An arginine on one of the target's helices is the landmark of this site, its long, positively charged side chain lying near a pair of phenylalanines on a neighboring strand. The target is a putative anti-sigma-B factor antagonist (anti-anti-sigma-B factor) from Legionella, possibly a single domain of it, and the binder is a nanobody.

Target sequence: MTDFVFEPAERMTFATVDADRKRLSSFYRSAAQQGSITINLEKVQHCDSAGLALLIEAKRLARQFNRTCKITGMSRQLAALAEFCRVSNLLAND

Starting nanobody: QVQLVESGGGLVQAGGSLRLSCAASGRTSSIKAMGWFRQAQGKEREFVATIIWDYGDLYYTNSVKGRFTISRDDATNTVYLQMNSLKPEDTAIYYCAAILEGDEPKAHDPNNYDYWGQGTQVTVSS

This is the structural model for those sequences.
């Protein structure tokens, strides 16, 4: 079994997240048997509401497939955006 | 038509470091992703790390997170794998691979890669 780490580049915005959504969906569908994913946000410097939606969707997909999704490396700015948008609890690691 | 040439492999003591390089030549403008796989003797080829060419997103297998870093040099179409804190378990032939026609979302799947290098041996002694 192989755990997988996804480390998005500098931007998680409307312009970039569609490809990331497809990759996460494909991973969970093909790896539903064995894998989990960690999303490491340490490089992210620009995130909008589409970026937050991607992270929420990643958590939702993990639950749908009875798998684990961990979010790490969240910057203070990104955490503040999540709190402002009232989604901090949805992004919390279990 | 893309050619991939690896370099930088060798013998190193446990705890040491190596830097692998993979230079791409030919019709490189169509490259969507480049990455590294490894195959230990008697084992199946396994995913190590991949960088998505246009946006720079990275994927790693968890066992190398924090020890290996993948990077690229746009000017030379070269991908690097910096391997630190090497363990005997990292001993393998390391292959560079590229996606041109394949599906980026499946960058962890070796069957999705269109071109492969010849491999470079990395041996970590205890």
């Amino acid at each position: 079994m192989t755990d997988f780490v996804f480390e998005p580049a500098e931007r998680m915005t409307f312009a970039t997240v569609d490809a990331d959504r497809k990759r996460l969906s494909s991973f969970y569908r093909s790896a539903a048997q064995q894998g989990s994913i960690t999303i490491n946000l340490e490089k992210v410097q620009h995130c909008d509401s589409a970026g937050l939606a991607l992270l929420i969707e990643a958590k939702r997909l993990a639950r749908q497939f009875n798998r684990t999704c961990k979010i790490t490396g969240m910057s203070r700015q990104l955490a503040a955006l999540a709190e402002f948008c009232r989604v901090s609890n949805l992004l919390a690691n279990d | 038509q893309v050619q991939l040439v690896e370099s930088g492999g060798g013998l190193v003591q446990a705890g040491g470091s190596l830097r692998l390089s993979c230079a791409a030549s030919g019709r490189t403008s169509s490259i969507k992703a480049m990455g590294w796989f490894r195959q230990a003797q008697g084992k199946e080829r396994e995913f190590v790390a991949t960088i998505i060419w246009d946006y720079g997103d990275l994927y790693y297998t968890n066992s190398v997170k924090g020890r290996f870093t993948i990077s690229r040099d746009d000017a030379t179409n070269t991908v690097y794998l910096q391997m630190n804190s090497l363990k005997p378990e990292d001993t393998a032939i390391y292959y560079c691979a590229a996606i041109l026609e394949g599906d980026e979302p499946k960058a962890h799947d070796p069957n999705n890669y269109d071109y492969w290098g010849q491999g470079t041996q990395v041996t970590v002694s205890s």

Numbering runs sequentially along each chain, without an antibody numbering scheme. All structures here are computed, and every change in binding reflects how a structure prediction model scores that variant's interface, with nothing measured.

That arginine is the target's Arg23. At the start it forms salt bridges with the binder's Asp57 in CDR2 and Glu104 in CDR3. Alongside, the binder's Leu58, Tyr60 and Asn62 make backbone hydrogen bonds to the target's Glu7, Val5 and Asp3, much as strands pair in a sheet. Each candidate is built on, and compared with, the best design so far, called the reference. Edits are always in the binder.

The first candidate is Tyr59Leu, in CDR2, where the tyrosine rests against the target's Phe4, Phe6 and Arg23. The edit is predicted to impair binding. The model cannot place the variant reliably, so its new contacts are unknown. Leucine is hydrophobic too, but probably lacks the reach and flat face needed to span this patch.

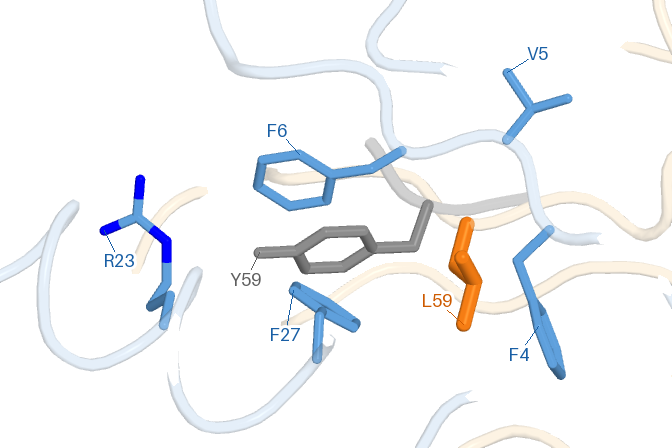
Tyr59Leu near the target's Phe4, Phe6 and Arg23, with the old side chain in gray, the new one in orange and target residues in blue. The close-ups each come from a single predicted structure, whose polar contacts are dashed; some don't hold up in repeat predictions, and the text doesn't count them.

Pro105Leu replaces a CDR3 proline that lies against the target's Lys22 and Arg23. This candidate ranks lower, and its position on the target is uncertain. Proline restricts the backbone, so leucine may loosen a loop that needs to hold its shape.

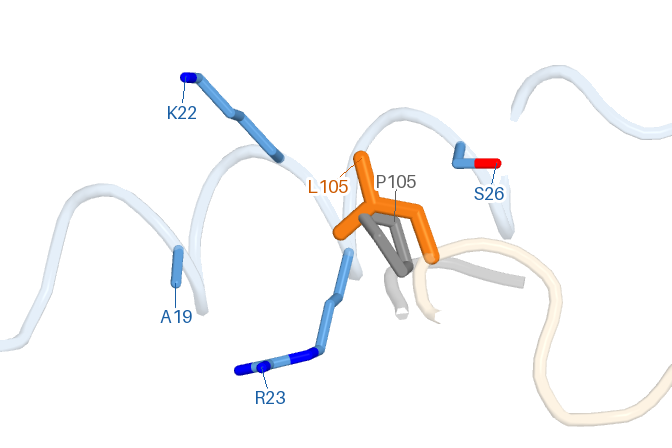
Pro105Leu with the target's Ala19, Lys22, Arg23 and Ser26.

One position earlier, Glu104Tyr removes the CDR3 carboxylate that pairs with the target's Arg23. The edit is computed to be strongly unfavorable, and no dependable complex emerges. The likely cost is the salt bridge, which a bulky, neutral ring cannot make.

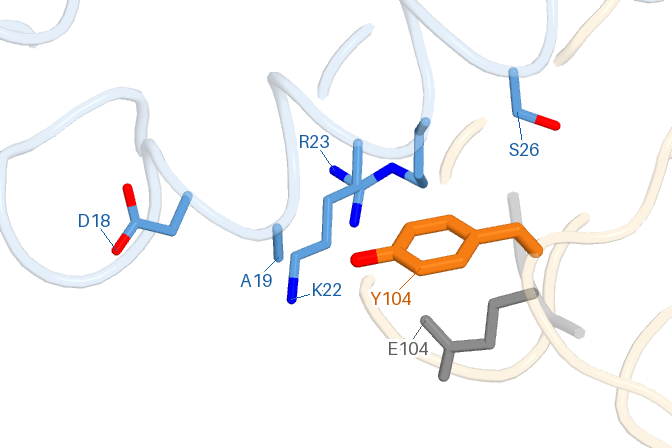
Glu104Tyr with the target's Asp18, Ala19, Lys22 and Arg23.

Tyr55Met+Gly56Met+Pro105Arg alters both loops. In CDR2, Tyr55 leans on the target's Thr16 and Gly56 grazes its Ala9, while Pro105 meets its Lys22 and Arg23. The combination ranks far lower, with no trustworthy binding mode. An arginine beside those positive target residues could be repelled, but the edits cannot be judged separately.

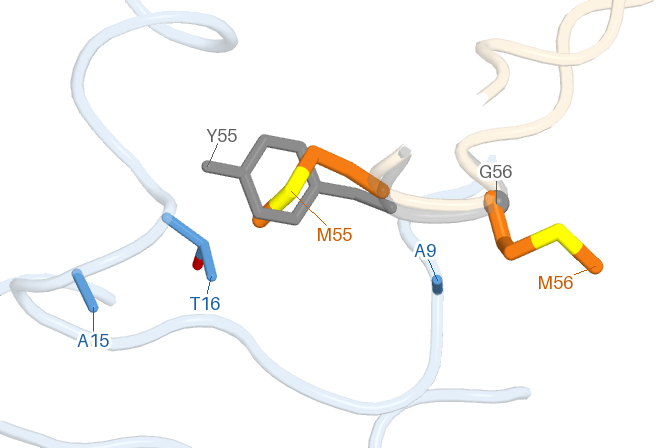
Tyr55Met+Gly56Met near the target's Ala9, Ala15 and Thr16, overlaid on the reference's pose.

Gly56Ile changes only the glycine that brushes the target's Ala9. It is predicted to be very harmful, and the model finds no convincing fit. Glycine needs little room and allows backbone angles that other residues resist, so a side chain here may crowd or distort the loop. That could also apply to the methionine just tried.

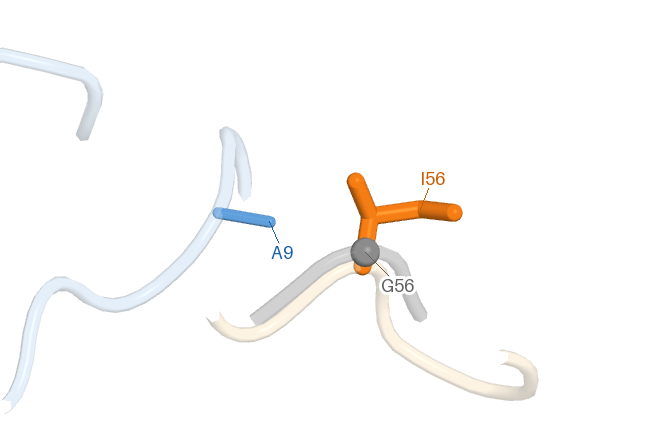
Gly56Ile beside the target's Ala9, overlaid on the reference's pose.

Ile52Thr puts a smaller, polar residue where a CDR2 isoleucine presses on the target's Arg23. The candidate is inferior by the score, and its docking is unresolved. Threonine plausibly gives up some contact with the arginine without offering enough in return.

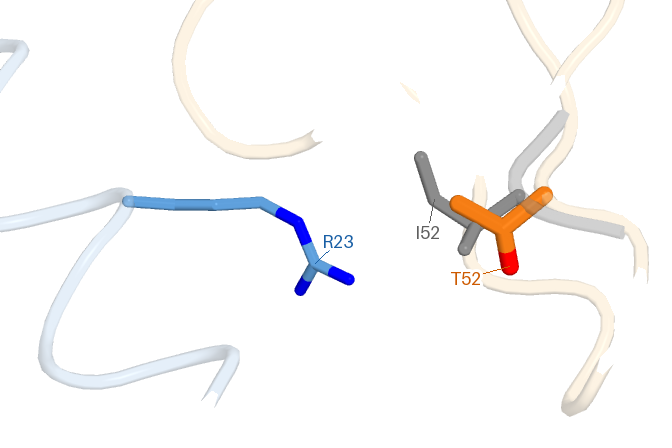
Ile52Thr beside the target's Arg23, overlaid on the reference's pose.

Tyr55Trp+Gly56Arg+Leu58Glu stays within CDR2. Tyr55 and Gly56 lie by the target's Thr16 and Ala9, and Leu58 rests on its Glu7 as well as bonding to it through the backbone. Together the edits are predicted to impair binding severely, leaving no credible arrangement of the chains. Losing the glycine and setting a negative charge beside the target's Glu7 are both possible causes.

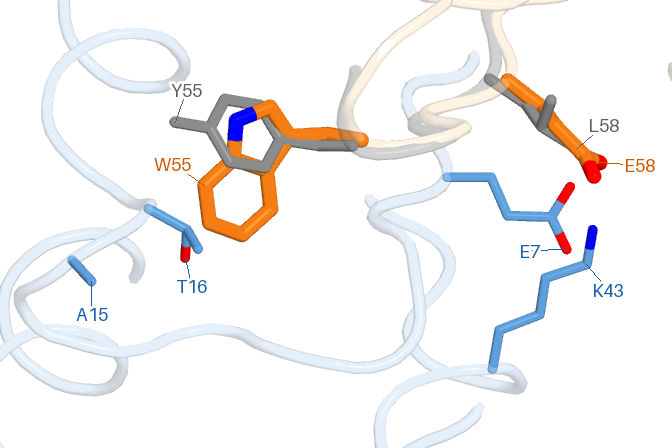
Tyr55Trp+Leu58Glu with the target's Glu7, Thr16 and Lys43, overlaid on the reference's pose.

Tyr55Asn+Glu104Asp+Lys106Asn shortens side chains in both loops. Tyr55 touches the target's Thr16, Glu104 pairs with its Arg23, and Lys106 in CDR3 only just reaches its Ser26. This candidate ranks higher and becomes the reference, with all three edits carried forward. Asp104 keeps the salt bridge, Asn106 gains a hydrogen bond to the target's Ser26, and Asn55 makes light contact with its Ala9, Asp20 and Arg23. The binder's Pro105 eases away from Arg23. The new hydrogen bond may help, as may removing a lysine near a helix bearing Lys22 and Arg23, but no single edit can be credited.

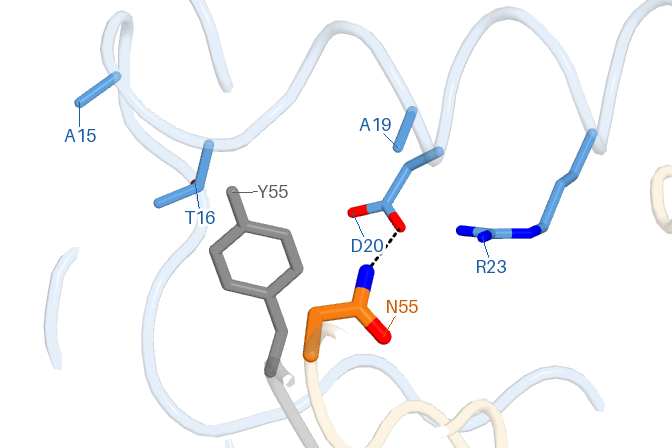
Tyr55Asn with the target's Thr16, Ala19, Asp20 and Arg23.

Asp57Ile concerns a CDR2 aspartate that now nestles against the target's Phe6 and Pro8 and hydrogen bonds to the backbone of its Ala9, while sitting near the like charge of its Asp20. The edit is computed to be highly unfavorable, and the variant cannot be placed with confidence. Isoleucine removes the repulsion but cannot make the hydrogen bond, which appears to matter more.

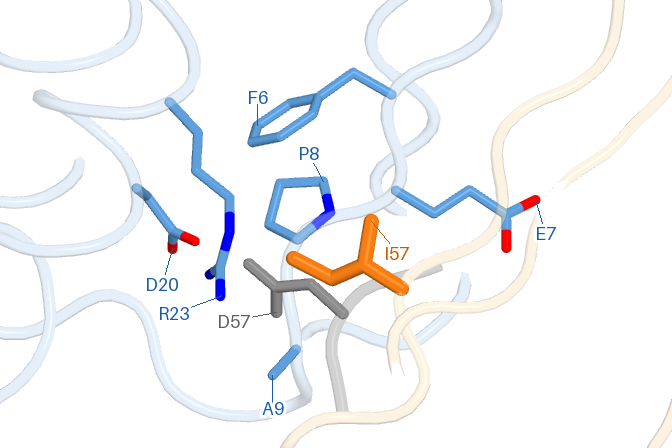
Asp57Ile with the target's Phe6, Pro8, Ala9 and Asp20.

Asp57His offers a polar ring in place of that same aspartate and its bond to the target's Ala9. This candidate is far inferior by the score, again without a reliable structure. Histidine can form hydrogen bonds, so polarity alone seems insufficient, and the spot may require aspartate's compact geometry.

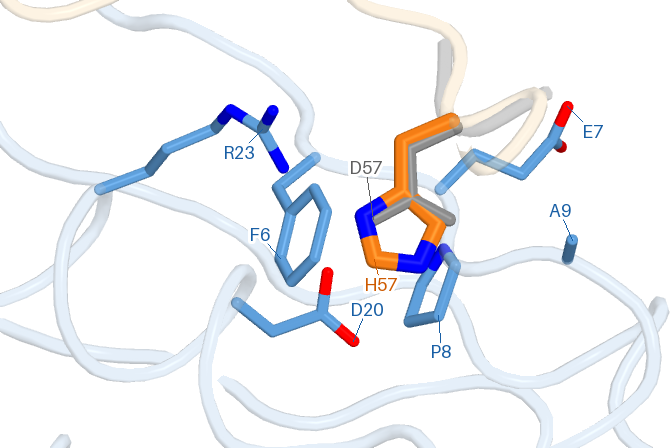
Asp57His with the target's Phe6, Pro8, Ala9 and Asp20, overlaid on the reference's pose.

Leu58Phe enlarges the residue that lies along the target's Glu7 and bonds to its backbone. A large loss of binding is predicted, and the binding mode is left in doubt. Phenylalanine could make the same backbone bond in principle, so the ring may be disturbing the strand pairing, though the contacts do not show how.

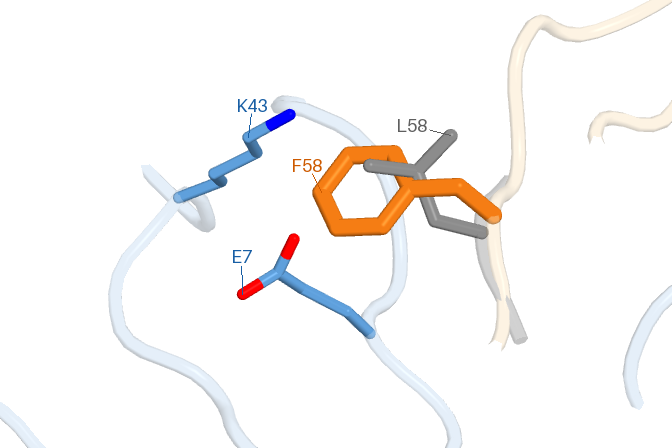
Leu58Phe with the target's Glu7 and Lys43, overlaid on the reference's pose.

Asp54Thr+Tyr59Pro+Asn106Phe replaces a CDR2 aspartate at the fringe of the target's Arg23, the tyrosine on its Phe6, and the asparagine bonded to its Ser26. The set ranks much lower and yields no believable complex. Proline is a natural suspect, since it removes the ring and suits strands poorly, but the side-chain bond from position 106 is also forfeited and the effects are entangled.

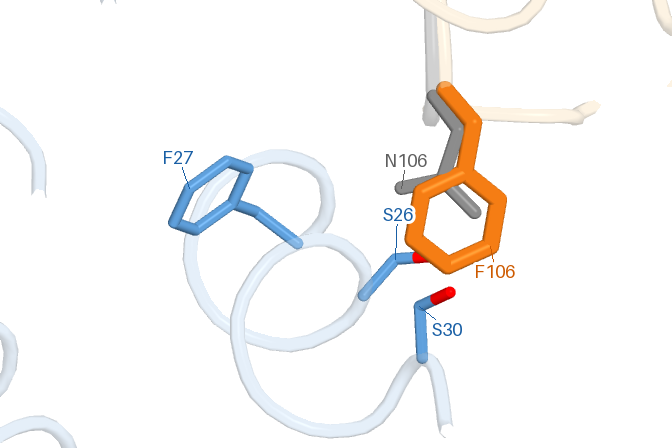
Asn106Phe with the target's Ser26, Phe27 and Ser30, overlaid on the reference's pose.

In Ile52His+Asp57Glu+Leu58Val, the outgoing CDR2 residues contact the target's Arg23, its Phe6, Pro8 and Ala9, and its Glu7, respectively. The trio is predicted to be very harmful, and the model does not settle on a fit. Glutamate keeps the charge at 57 but may be too long for the bond to Ala9, although either companion edit could be responsible.

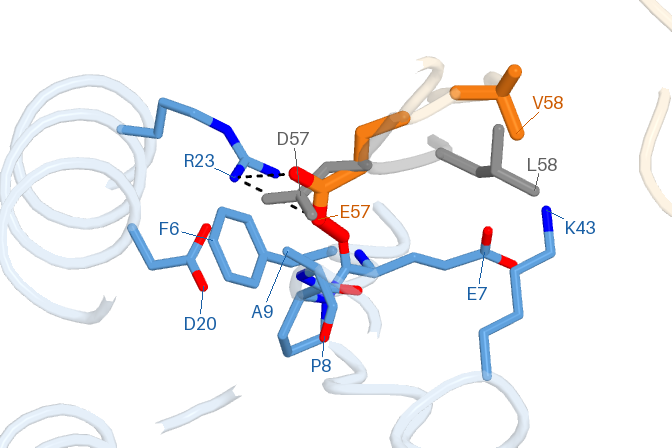
Asp57Glu+Leu58Val with the target's Phe6, Glu7, Pro8 and Ala9.

Pro105Gln revisits the CDR3 proline, which in this reference only skims the target's Arg23. The edit is computed to be unfavorable. Glutamine does make fuller contact with the arginine, but elsewhere the binder's Asn62 stops resting on the target's Val5. As with leucine, the loss of proline's stiffness may be the problem, and closer local contact does not make up for it.

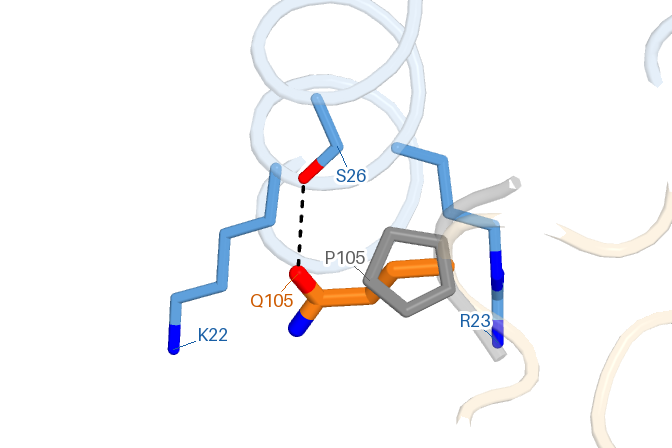
Pro105Gln with the target's Lys22, Arg23 and Ser26.

Asp57Tyr brings a large aromatic residue to the place where aspartate meets the target's Phe6, Pro8 and Ala9. It ranks far below the reference, with no secure placement. Like isoleucine and histidine, tyrosine probably cannot reproduce the short link to Ala9's backbone.

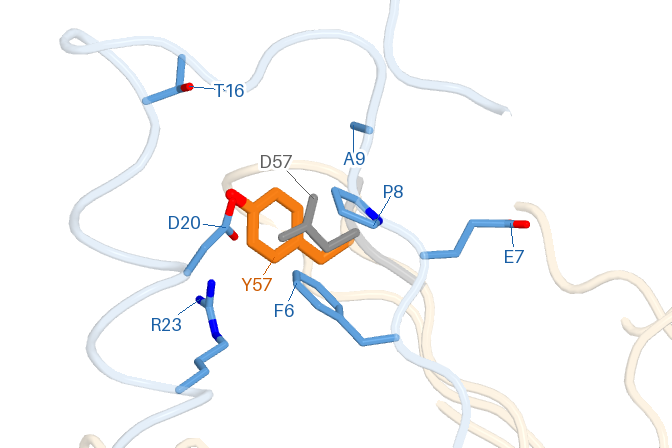
Asp57Tyr with the target's Phe6, Pro8, Ala9 and Asp20, overlaid on the reference's pose.

His108Phe edits a CDR3 histidine that sits against the target's Phe4, Phe27 and Gln33 and hydrogen bonds to that glutamine. It is predicted to improve binding greatly, and this candidate becomes the reference. Phe108 keeps the contacts with both phenylalanines and trades Gln33 for the target's Ile37. Elsewhere in the loop, Asp103 gains contact and a salt bridge with the target's Lys22, and Asp104 settles on its Ala19. A nonpolar ring likely suits this hydrophobic patch between strands and helix well enough to outweigh the lost hydrogen bond, and may seat the whole loop better.

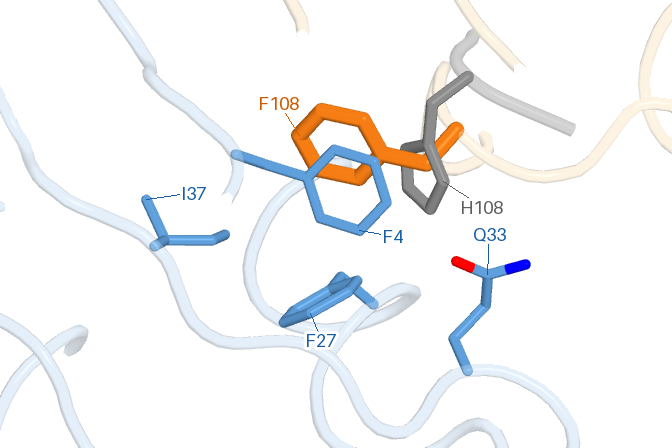
His108Phe with the target's Phe4, Phe27, Gln33 and Ile37.

Asp57Arg+Leu58Tyr+Asn106Thr changes the aspartate bonded to the target's Ala9, the leucine along its Glu7, and an asparagine that now bonds to its Ser26 and touches its Phe27. The candidate is markedly inferior by the score, and its contacts cannot be trusted. Arginine might seem a good partner for the target's nearby Asp20, but the loss echoes earlier ones from replacing Asp57 or putting a ring at 58. The threonine's share is unknown.

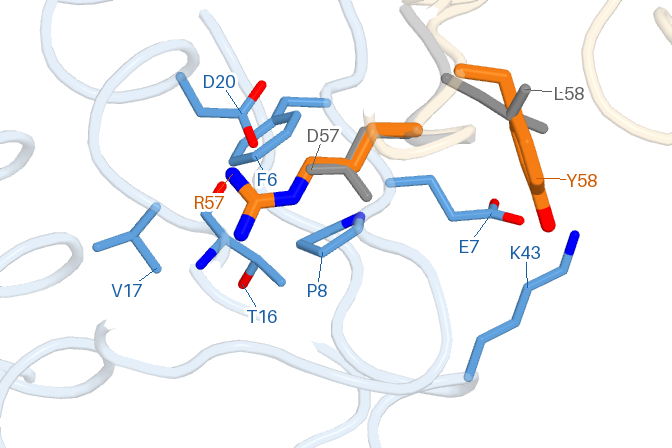
Asp57Arg+Leu58Tyr with the target's Phe6, Glu7, Pro8 and Asp20, overlaid on the reference's pose.

Ile52Asp puts a negative charge where isoleucine presses on the target's Arg23. The edit is predicted to be helpful and is kept in the new reference. Asp52 forms a salt bridge with the arginine, the binder's Lys32 in CDR1 gains a backbone-mediated hydrogen bond to it, and Asn55 comes to rest on the target's Thr16. Against this, Asn106 loses a hydrogen bond to the target's Ser26, and Asp104 approaches the like charge of its Asp18. Since neutral threonine ranked lower here, albeit in an earlier design, the charge pairing is the likely source of the gain.

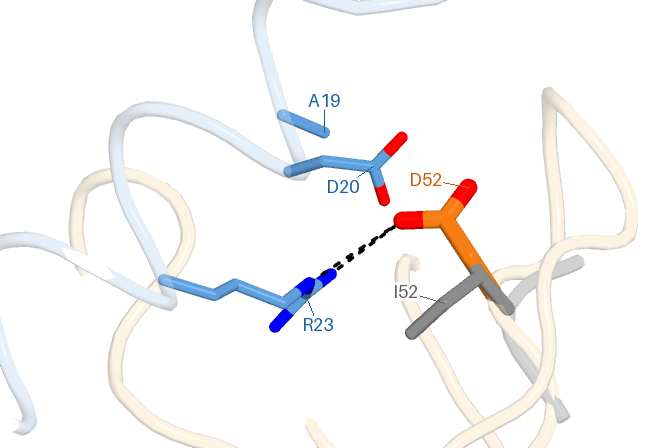
Ile52Asp with the target's Ala19, Asp20 and Arg23.

The best design overall carries Ile52Asp+Tyr55Asn+Glu104Asp+Lys106Asn+His108Phe. It ranks far higher than the starting nanobody, and its interface is predicted with confidence, though whether it really binds is unknown.

Final nanobody: QVQLVESGGGLVQAGGSLRLSCAASGRTSSIKAMGWFRQAQGKEREFVATIDWDNGDLYYTNSVKGRFTISRDDATNTVYLQMNSLKPEDTAIYYCAAILEGDDPNAFDPNNYDYWGQGTQVTVSS

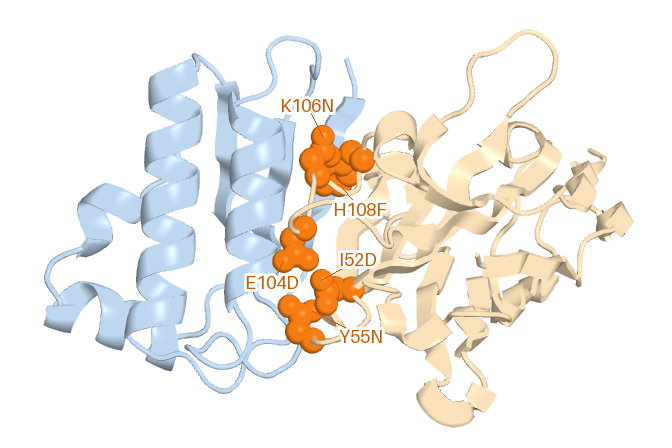
The final complex, with the target in pale blue, the binder in pale orange and the side chains that differ from the start as orange spheres.

For this target, the predictions favor a binder that meets the helix with carboxylates: Asp52 and Asp104 for the target's Arg23, and Asp103 for its Lys22. They favor aromatic rings on the hydrophobic surface, with Phe108 against the target's Phe4, Phe27 and Ile37, framework Phe47 on its Phe4, and Tyr59 across its Phe6 and Arg23. The binder's Leu58, Tyr60 and Asn62 maintain the backbone pairing with the target's strand, and Asp57 holds the backbone of its Ala9. Asparagines at binder positions 55 and 106 supply hydrogen bonds around the target's Thr16, Asp20, Ser26 and Gln33, though they were only introduced as part of a group.

The predictions argue against adding a side chain at the binder's Gly56, putting a ring at 58, or giving up the ring at 59, the acid at 104 or the proline at 105. They also favor leaving Asp57 alone despite the like charge beside it, since every candidate that replaces it ranks far lower.